The target is a nuclear transport factor 2 family protein from Curtobacterium, or possibly one domain of it.

Target sequence: MTLTMAPDSKVATLTQSAVHGWVERYLLAWRSNERAHIRALFAAEAEYHDGFHDAHWVGRERIVAGWLGRRDWQQGGWTFTWDVLSVSDTYAVIAGVANYRQHGSFGNIWTVHFDRSGRCHRLHIVSEPVSAHPRSES

Starting minibinder sequence: RRRRDDDDDDEEEEEELESRLKQLEDIFNGEGVRFPFNRGTYNADDDDDDDDVDEDDYLRAYLFVRRVIKEEIRAHRRELRRLRRRRRR

The predicted pose of the binder on its target:
């Protein structure tokens, strides 16, 4: 389908398909934890921000190290169900539900900024537990 | 001392805020937020089916997404107003 052949005001823009593909590669890197797979997602000076995990990493190598340093959250398995909410010129908004066997379910909003090569140069994750209210005992 | 670059930085910042605010408003006003979360499901290293996500968890995640987007809209509107007042001086 080539509706993007619309008028000559063509801008080098992100497509739904490109964003979907990037998220699929993210999830494969999440499963594999291969440095090369993680590295392929990000620009060299990319930023990764996830306040729930207190993750604020600048630079691809810092991102790889931080990603691998938190692999234990994956123990027991996980799923991620997601959708692309919005795609603009160079960034997209993604919503999802991450379900961790060991930690429950988390709502997620990702804002992903892409460079011209299709790599992420800034990822901002907002996430929050959304499982049934855990009993909070002090 | 560095007043000449301030106008260019402020104009760029205003344009970025306006663009982001429009994106957030389009999402919140029903053009995106009503999507069910089912464009993709990934199940890693697990015997469970892709049916493991609780429907109540979907609803809670949807409400979370709307809350965060609404809060972002409010924050961006405040900052845009502050910046515009500064530029009118």
């Amino acid at each position: 389908m080539t509706l993007t052949m619309a008028p000559d005001s063509k801008v080098a823009t992100l497509t739904q398909s490109a964003v979907h593909g990037w998220v699929e590669r993210y999830l494969l890197a999440w499963r594999s934890n291969e440095r090369a797979h993680i590295r392929a997602l990000f620009a060299a000076e990319a930023e990764y921000h996830d306040g729930f995990h207190d993750a604020h990493w600048v630079g691809r190598e810092r991102i790889v190290a931080g990603w691998l340093g938190r692999r234990d959250w994956q123990q027991g398995g996980w799923t991620f169900t997601w959708d692309v909410l919005s795609v603009s010129d160079t960034y997209a908004v993604i919503a999802g539900v991450a379900n961790y066997r060991q930690h429950g379910s988390f709502g997620n909003i990702w804002t992903v900024h892409f460079d011209r090569s299709g790599r992420c140069h800034r990822l901002h994750i907002v996430s929050e537990p959304v499982s049934a209210h855990p009993r909070s005992e002090s | 001392r560095r007043r000449r670059d301030d106008d260019d930085d402020d104009e760029e910042e205003e344009e970025e805020l306006e663009s982001r605010l429009k994106q957030l408003e389009d999402i919140f006003n029903g053009e995106g937020v009503r999507f069910p979360f089912n464009r993709g499901t990934y199940n890693a290293d697990d015997d469970d089916d892709d049916d493991d996500v609780d429907e109540d968890d979907y609803l809670r995640a949807y409400l979370f997404v709307r809350r965060v987007i609404k809060e972002e809209i409010r924050a961006h509107r405040r900052e845009l107003r502050r910046l515009r007042r500064r530029r009118r001086r």

All complexes here are modelled, and the binding outcomes drawn from them are predictions, not measurements.

Step 1 is the entry for A to F at position 61, in the binder's second helix. Predicted verdict: an improved binder. A61 only grazes the target's G96, V97, G107 and V130, whereas F61 packs against the first three. Glycines leave room on the face of a sheet, and the ring probably fills it. The binder's R20 and Q23 also gain packing on the target's Y91 and S88, while its D57 lets go of S105 and its Y58 of V97. This variant becomes the baseline.

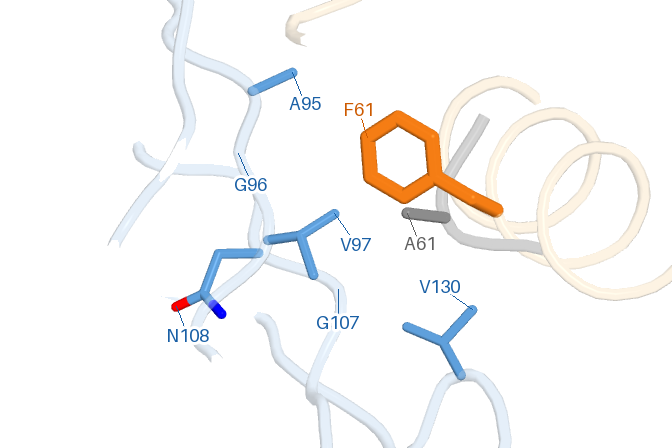
A to F at position 61 near target G96, V97 and G107, with the old side chain gray, the new one orange and target residues blue. Here and below, any dashes link polar atoms that lie close in one sampled model; only those that persist from model to model count as bonds in the text.

Step 2 combines E to D at position 16, V to I at position 65 and E to Q at position 72. Together, the substitutions sharply reduce predicted affinity for the target. D16 loses the proximity E16 has to the target's like-charged D89, I65 adds target A95 to the existing packing on I109, and Q72 remains marginal to the interface. Elsewhere, the binder's P36 gains target D83, but F37 loses V97 and F64 loses S127. These modest changes do not account for so large a drop. The baseline stays.

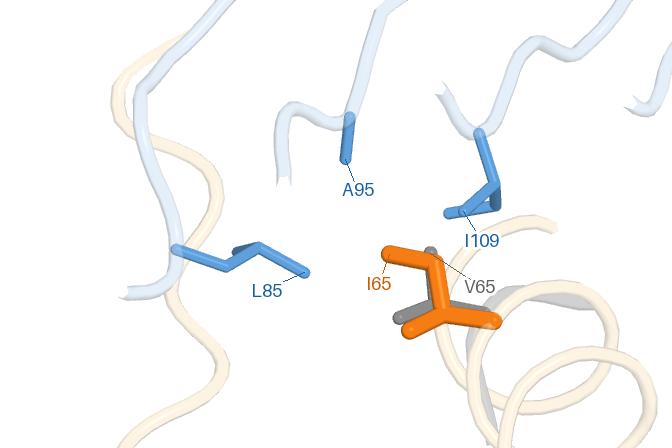
V to I at position 65, with target L85, A95 and I109.

Step 3 makes P to F at position 36 and F to Y at position 64. Per the model, binding relative to the baseline moves far downward. In the baseline, the binder's loop residue P36 rests on target T81, and F64 lies across target G107, N108, I109, V126, S127 and E128. The variant has no reliable placement, so its contacts cannot be read, and this step cannot separate the two substitutions. Neither is kept.

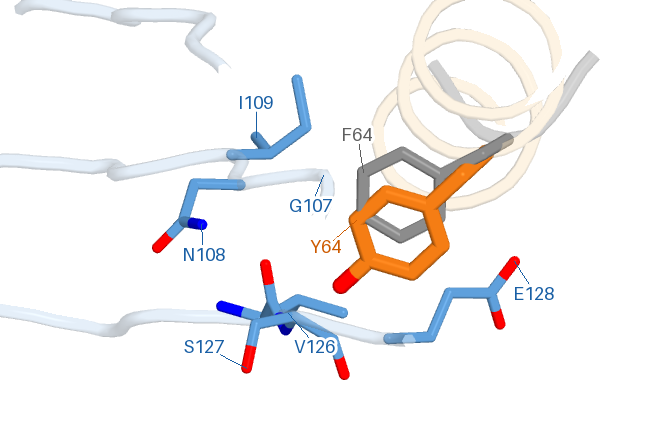
F to Y at position 64, laid onto the baseline pose, with target G107 to I109 and V126 to E128.

In step 4, E to G at position 72 in the binder is expected to lower affinity for the target greatly. E72 only brushes the target's Y91, T111 and H124, yet without it the model finds no dependable binding arrangement. Such light contacts do not explain the result. Glycine removes a charge and tends to loosen a helix, and either could contribute. E72 stays.

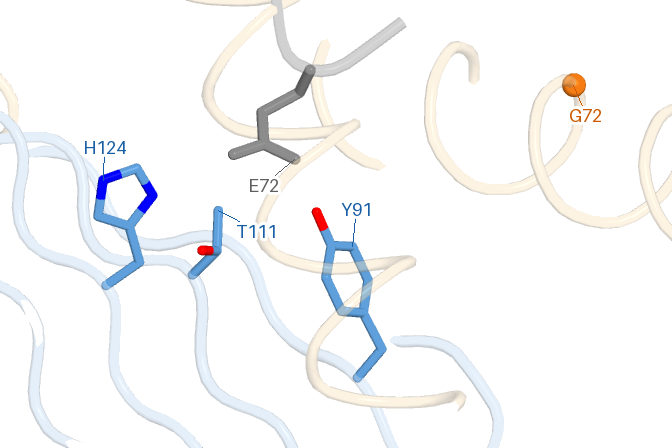
E to G at position 72, laid onto the baseline pose, with target Y91, T111 and H124.

Step 5 brings L to Y at position 24, I to L at position 27 and F to H at position 64. Of the two, the baseline and this variant, the better predicted binder is the baseline, by a wide margin. In the binder's first helix, L24 lightly touches target Y91 and V93, and I27 packs on target L85 and S86. The variant's position on the target is uncertain. A smaller, more polar histidine may be a poor replacement for the broadly packed F64, but the other substitutions could also be responsible.

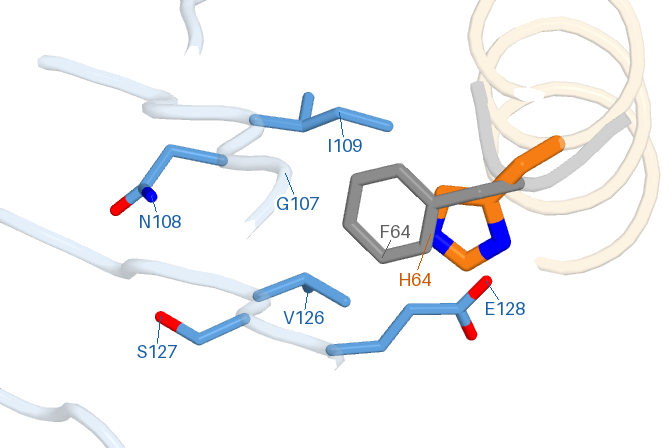
F to H at position 64, with target G107 to I109 and V126 to E128.

Step 6 is tagged Q to T at position 23, F to T at position 61 and I to E at position 69; the binder is now predicted to bind the target much less readily. In the baseline, Q23 hydrogen bonds to target S86 and the backbone of V87, and packs on S88. Threonine is shorter than that glutamine and much smaller than the ring at 61, while E69 puts a charge where I69 skims target V93. Any of these might hurt, and no trustworthy complex emerges to distinguish them. The baseline holds.

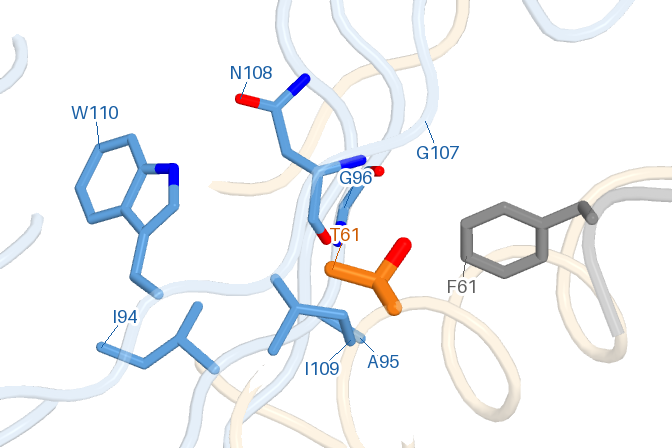
F to T at position 61, laid onto the baseline pose, with target A95, G96, G107 and I109.

Step 7 is the entry for R to F at position 20, N to G at position 43 and F to M at position 64. Predicted verdict: a severely impaired binder. The replaced R20 and N43 pack on target Y91 and T79, respectively, and the variant cannot be placed with confidence. Methionine keeps position 64 hydrophobic but lacks a flat ring, which may matter, although its effect is not isolated. All three are dropped.

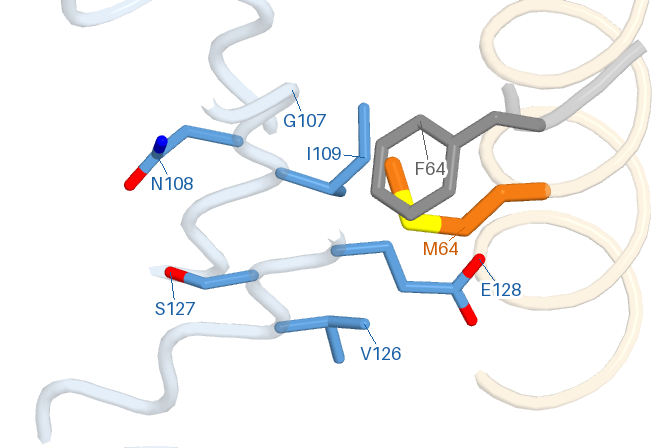
F to M at position 64, with target G107 to I109 and V126 to E128.

Step 8 pairs L to F at position 24 with V to I at position 65. The substitutions strongly reduce modelled affinity for the target. F24 packs on target V93, which L24 barely reaches, and I65 meets target I109 just as V65 does. However, the binder shifts, and its F64 loses target S127. The added bulk may disturb how the helices sit on the sheet, despite the closer local contact. The baseline is unchanged.

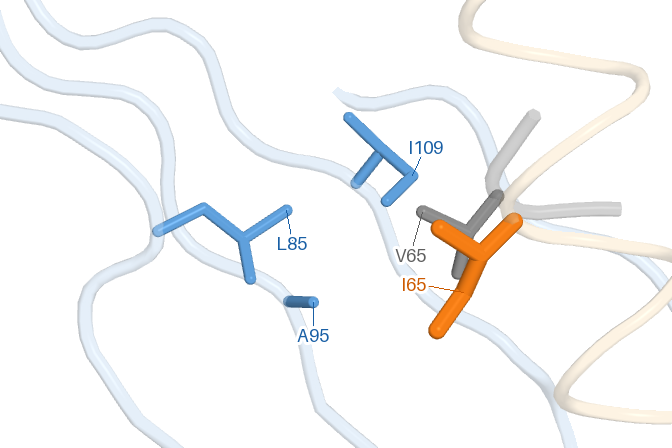
V to I at position 65, with target L85, A95 and I109.

Step 9 makes E to V at position 72 alone. Per the model, binding moves steeply downward from the baseline. The faint contacts of E72 with target Y91, T111 and H124 give way to a complex with no settled arrangement. Valine, like glycine, suits helices poorly, but the helix-friendly glutamine also appears in a much weaker prediction, albeit with other substitutions. All three remove the negative charge, so the carboxylate may be what matters. E72 is retained.

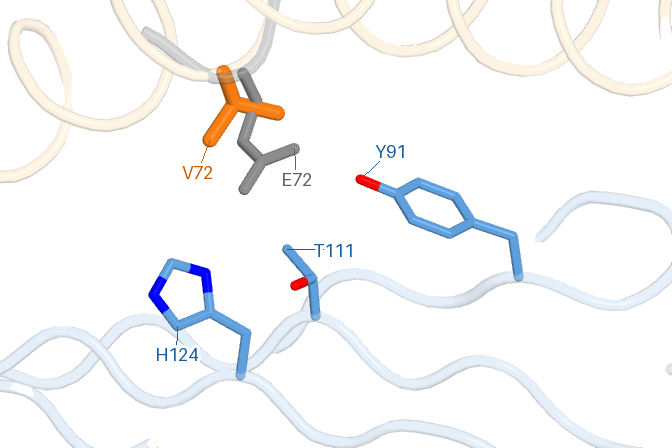
E to V at position 72, laid onto the baseline pose, with target Y91, T111 and H124.

In step 10, P to Y at position 36, F to K at position 61 and V to M at position 65 are together expected to lower affinity for the target substantially. The binder moves. Y36 leaves target T81 and only skims D83, L85 and S86; K61 trades the G96, V97 and G107 patch for a salt bridge with target D83; and M65 packs on target L85 instead of I109. The binder's I27 also loses S86, and F64 loses S127. The new salt bridge apparently cannot make up for the displaced packing, and the baseline stands.

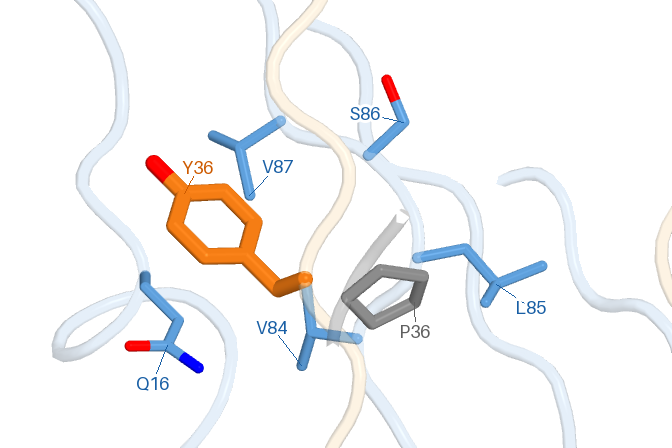
P to Y at position 36, with the old binder laid onto the new pose, near target V84, L85 and S86.

Step 11 makes F to Y at position 64 by itself. Between the baseline and this variant, the better predicted binder is by far the baseline. One added hydroxyl is enough to leave the model without a credible complex. F64 spans the target's G107 to I109 and V126 to E128, a site that may have neither room nor a partner for that group. Together with the histidine and methionine variants, this suggests a close fit to phenylalanine, which stays.

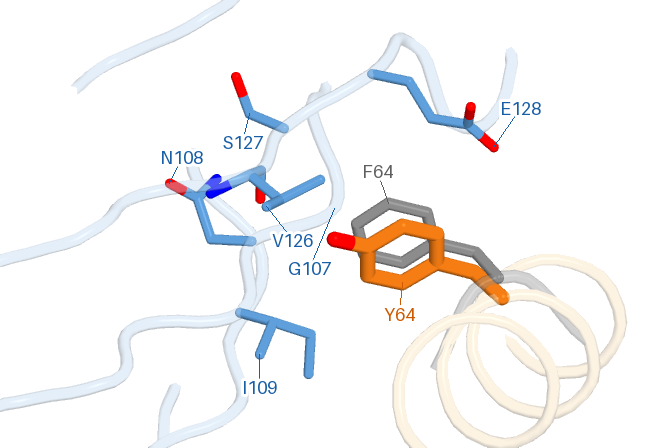
F to Y at position 64, laid onto the baseline pose, with target G107 to I109 and V126 to E128.

Step 12 is tagged S to N at position 19 and E to A at position 71; the binder now binds the target more readily in the model. S19 grazes target S88, and N19 grazes both S88 and D89. Neither residue at 71 makes lasting contact with the target. Alanine might steady the second helix, but the contacts offer little explanation, and neither substitution can be credited alone. Both enter the baseline.

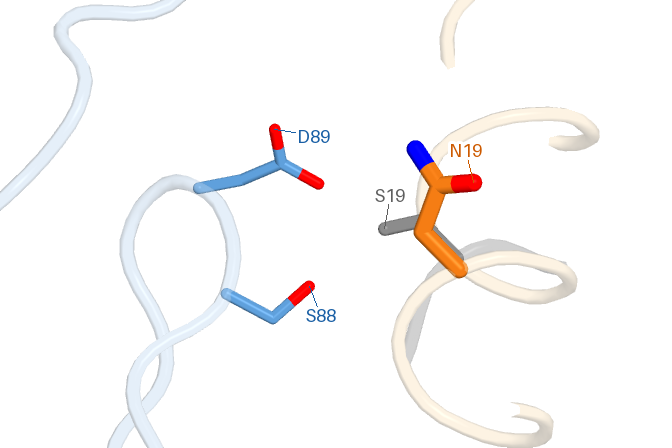
S to N at position 19, with target S88 and D89.

Step 13 is the entry for R to E at position 20, Y to R at position 42 and D to M at position 57. Predicted verdict: an improved binder. E20 keeps the packing on target Y91 and adds a hydrogen bond to target H113. M57 packs on target V130, whereas D57 lies against S131. Position 42 has no persistent target contact in either the baseline or the variant. The binder shifts, with its I69 gaining target I109 and its P36 losing A95. The new hydrogen bond and the nonpolar pairing are both plausible contributors. All three substitutions carry forward.

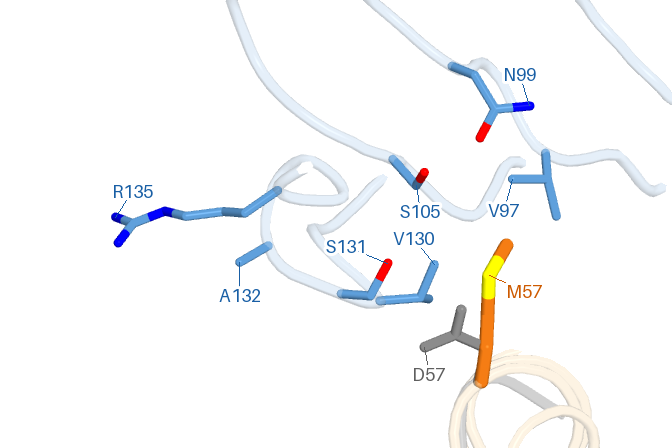
D to M at position 57, with target V97, S105, V130 and S131.

Step 14 combines I to N at position 27, R to E at position 34 and F to R at position 35. The substitutions markedly reduce computed affinity for the target. I27 packs on target L85, S86 and V93, but N27 holds none of them, and loop positions 34 and 35 lack stable contacts before and after. The binder repositions, its E20 losing target Y91 and H113 and its Q23 losing the hydrogen bond to S86. Loss of a hydrophobic anchor at 27 is a likely cause, though not isolated. The baseline remains.

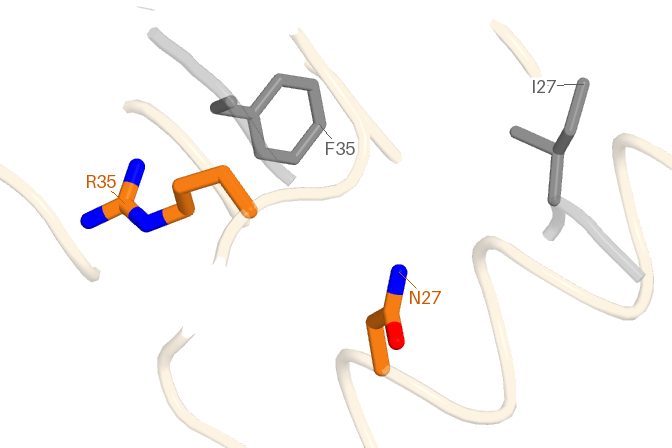
I to N at position 27 and F to R at position 35, with the old binder laid onto the new pose and no target residue near enough to draw.

Step 15 makes R to L at position 4, P to A at position 36 and D to G at position 46. Per the model, binding relative to the baseline moves neither up nor down appreciably. Loop positions 4 and 46 have no regular target partner in either design. A36 gives up the packing of P36 on target T81 and W82, which suggests that this contact is dispensable. The baseline is kept.

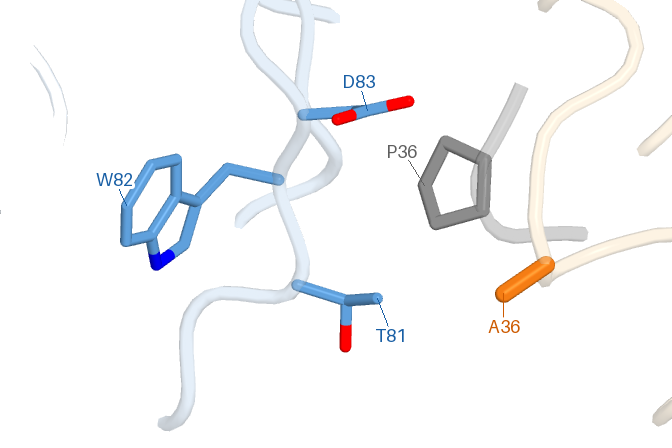
P to A at position 36, with target T81, W82 and D83.

In step 16, E to R at position 20, M to F at position 57 and I to F at position 69 are expected to lower affinity for the target considerably. R20 packs on and hydrogen bonds to target Y91, but the bond to H113 is gone. F57 reaches target V97 and S131 as well as V130, and F69 reaches L85 and V93 as well as I109. Meanwhile, the binder's Q23 loses target S86 and S88, and its I27 loses V93. The larger rings may gain their contacts at the first helix's expense. None of the three is kept.

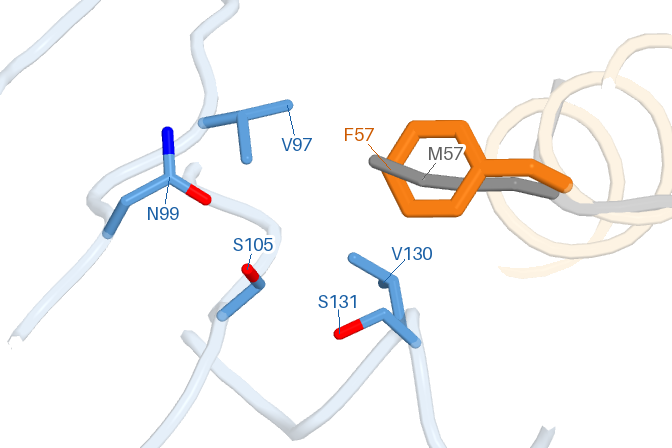
M to F at position 57, with target V97, V130 and S131.

The best design is the one from step 13, predicted to bind far better than the start and with a confidently modelled interface. It carries N19, E20, R42, M57, F61 and A71.

Final sequence: RRRRDDDDDDEEEEEELENELKQLEDIFNGEGVRFPFNRGTRNADDDDDDDDVDEDMYLRFYLFVRRVIKAEIRAHRRELRRLRRRRRR

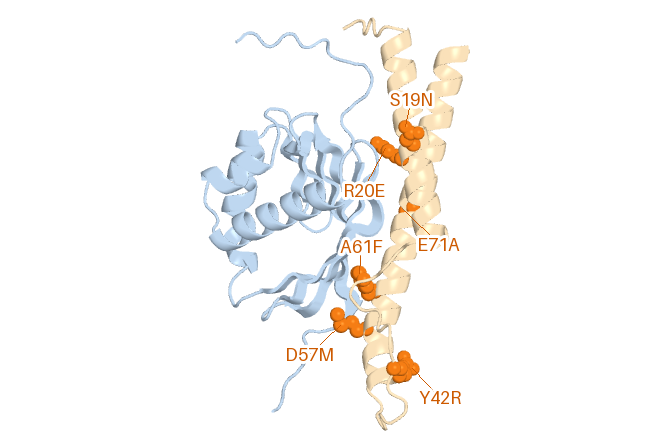
The final complex, with the target pale blue, the binder pale orange and side chains that differ from the start as orange spheres.

The predictions favor a binder that covers this target's sheet with closely fitted hydrophobic side chains. The best-supported choices are phenylalanine at 61, over target G96, V97 and G107, and phenylalanine at 64, across target G107 to I109 and V126 to E128. Around them, the binder's V65, V68 and I69 meet target I109, and M57 meets V130. The binder's I27 covers target L85, S86 and V93, and its loop residue F37 rests on T81 and V97.

At the edges, the models favor polar partners: binder E20 for target H113, Q23 for S86, R67 for E128, and E72, which hydrogen bonds to H124 in the final complex.

The clearest things to avoid are tyrosine at 64 and glycine or valine at 72, each predicted to be very costly alone. With less certainty, since they appear only in combinations, the predictions also disfavor polar residues at 27 and 61 and extra bulk at 24, 36, 65 and 69, even where a larger side chain touches more of the target.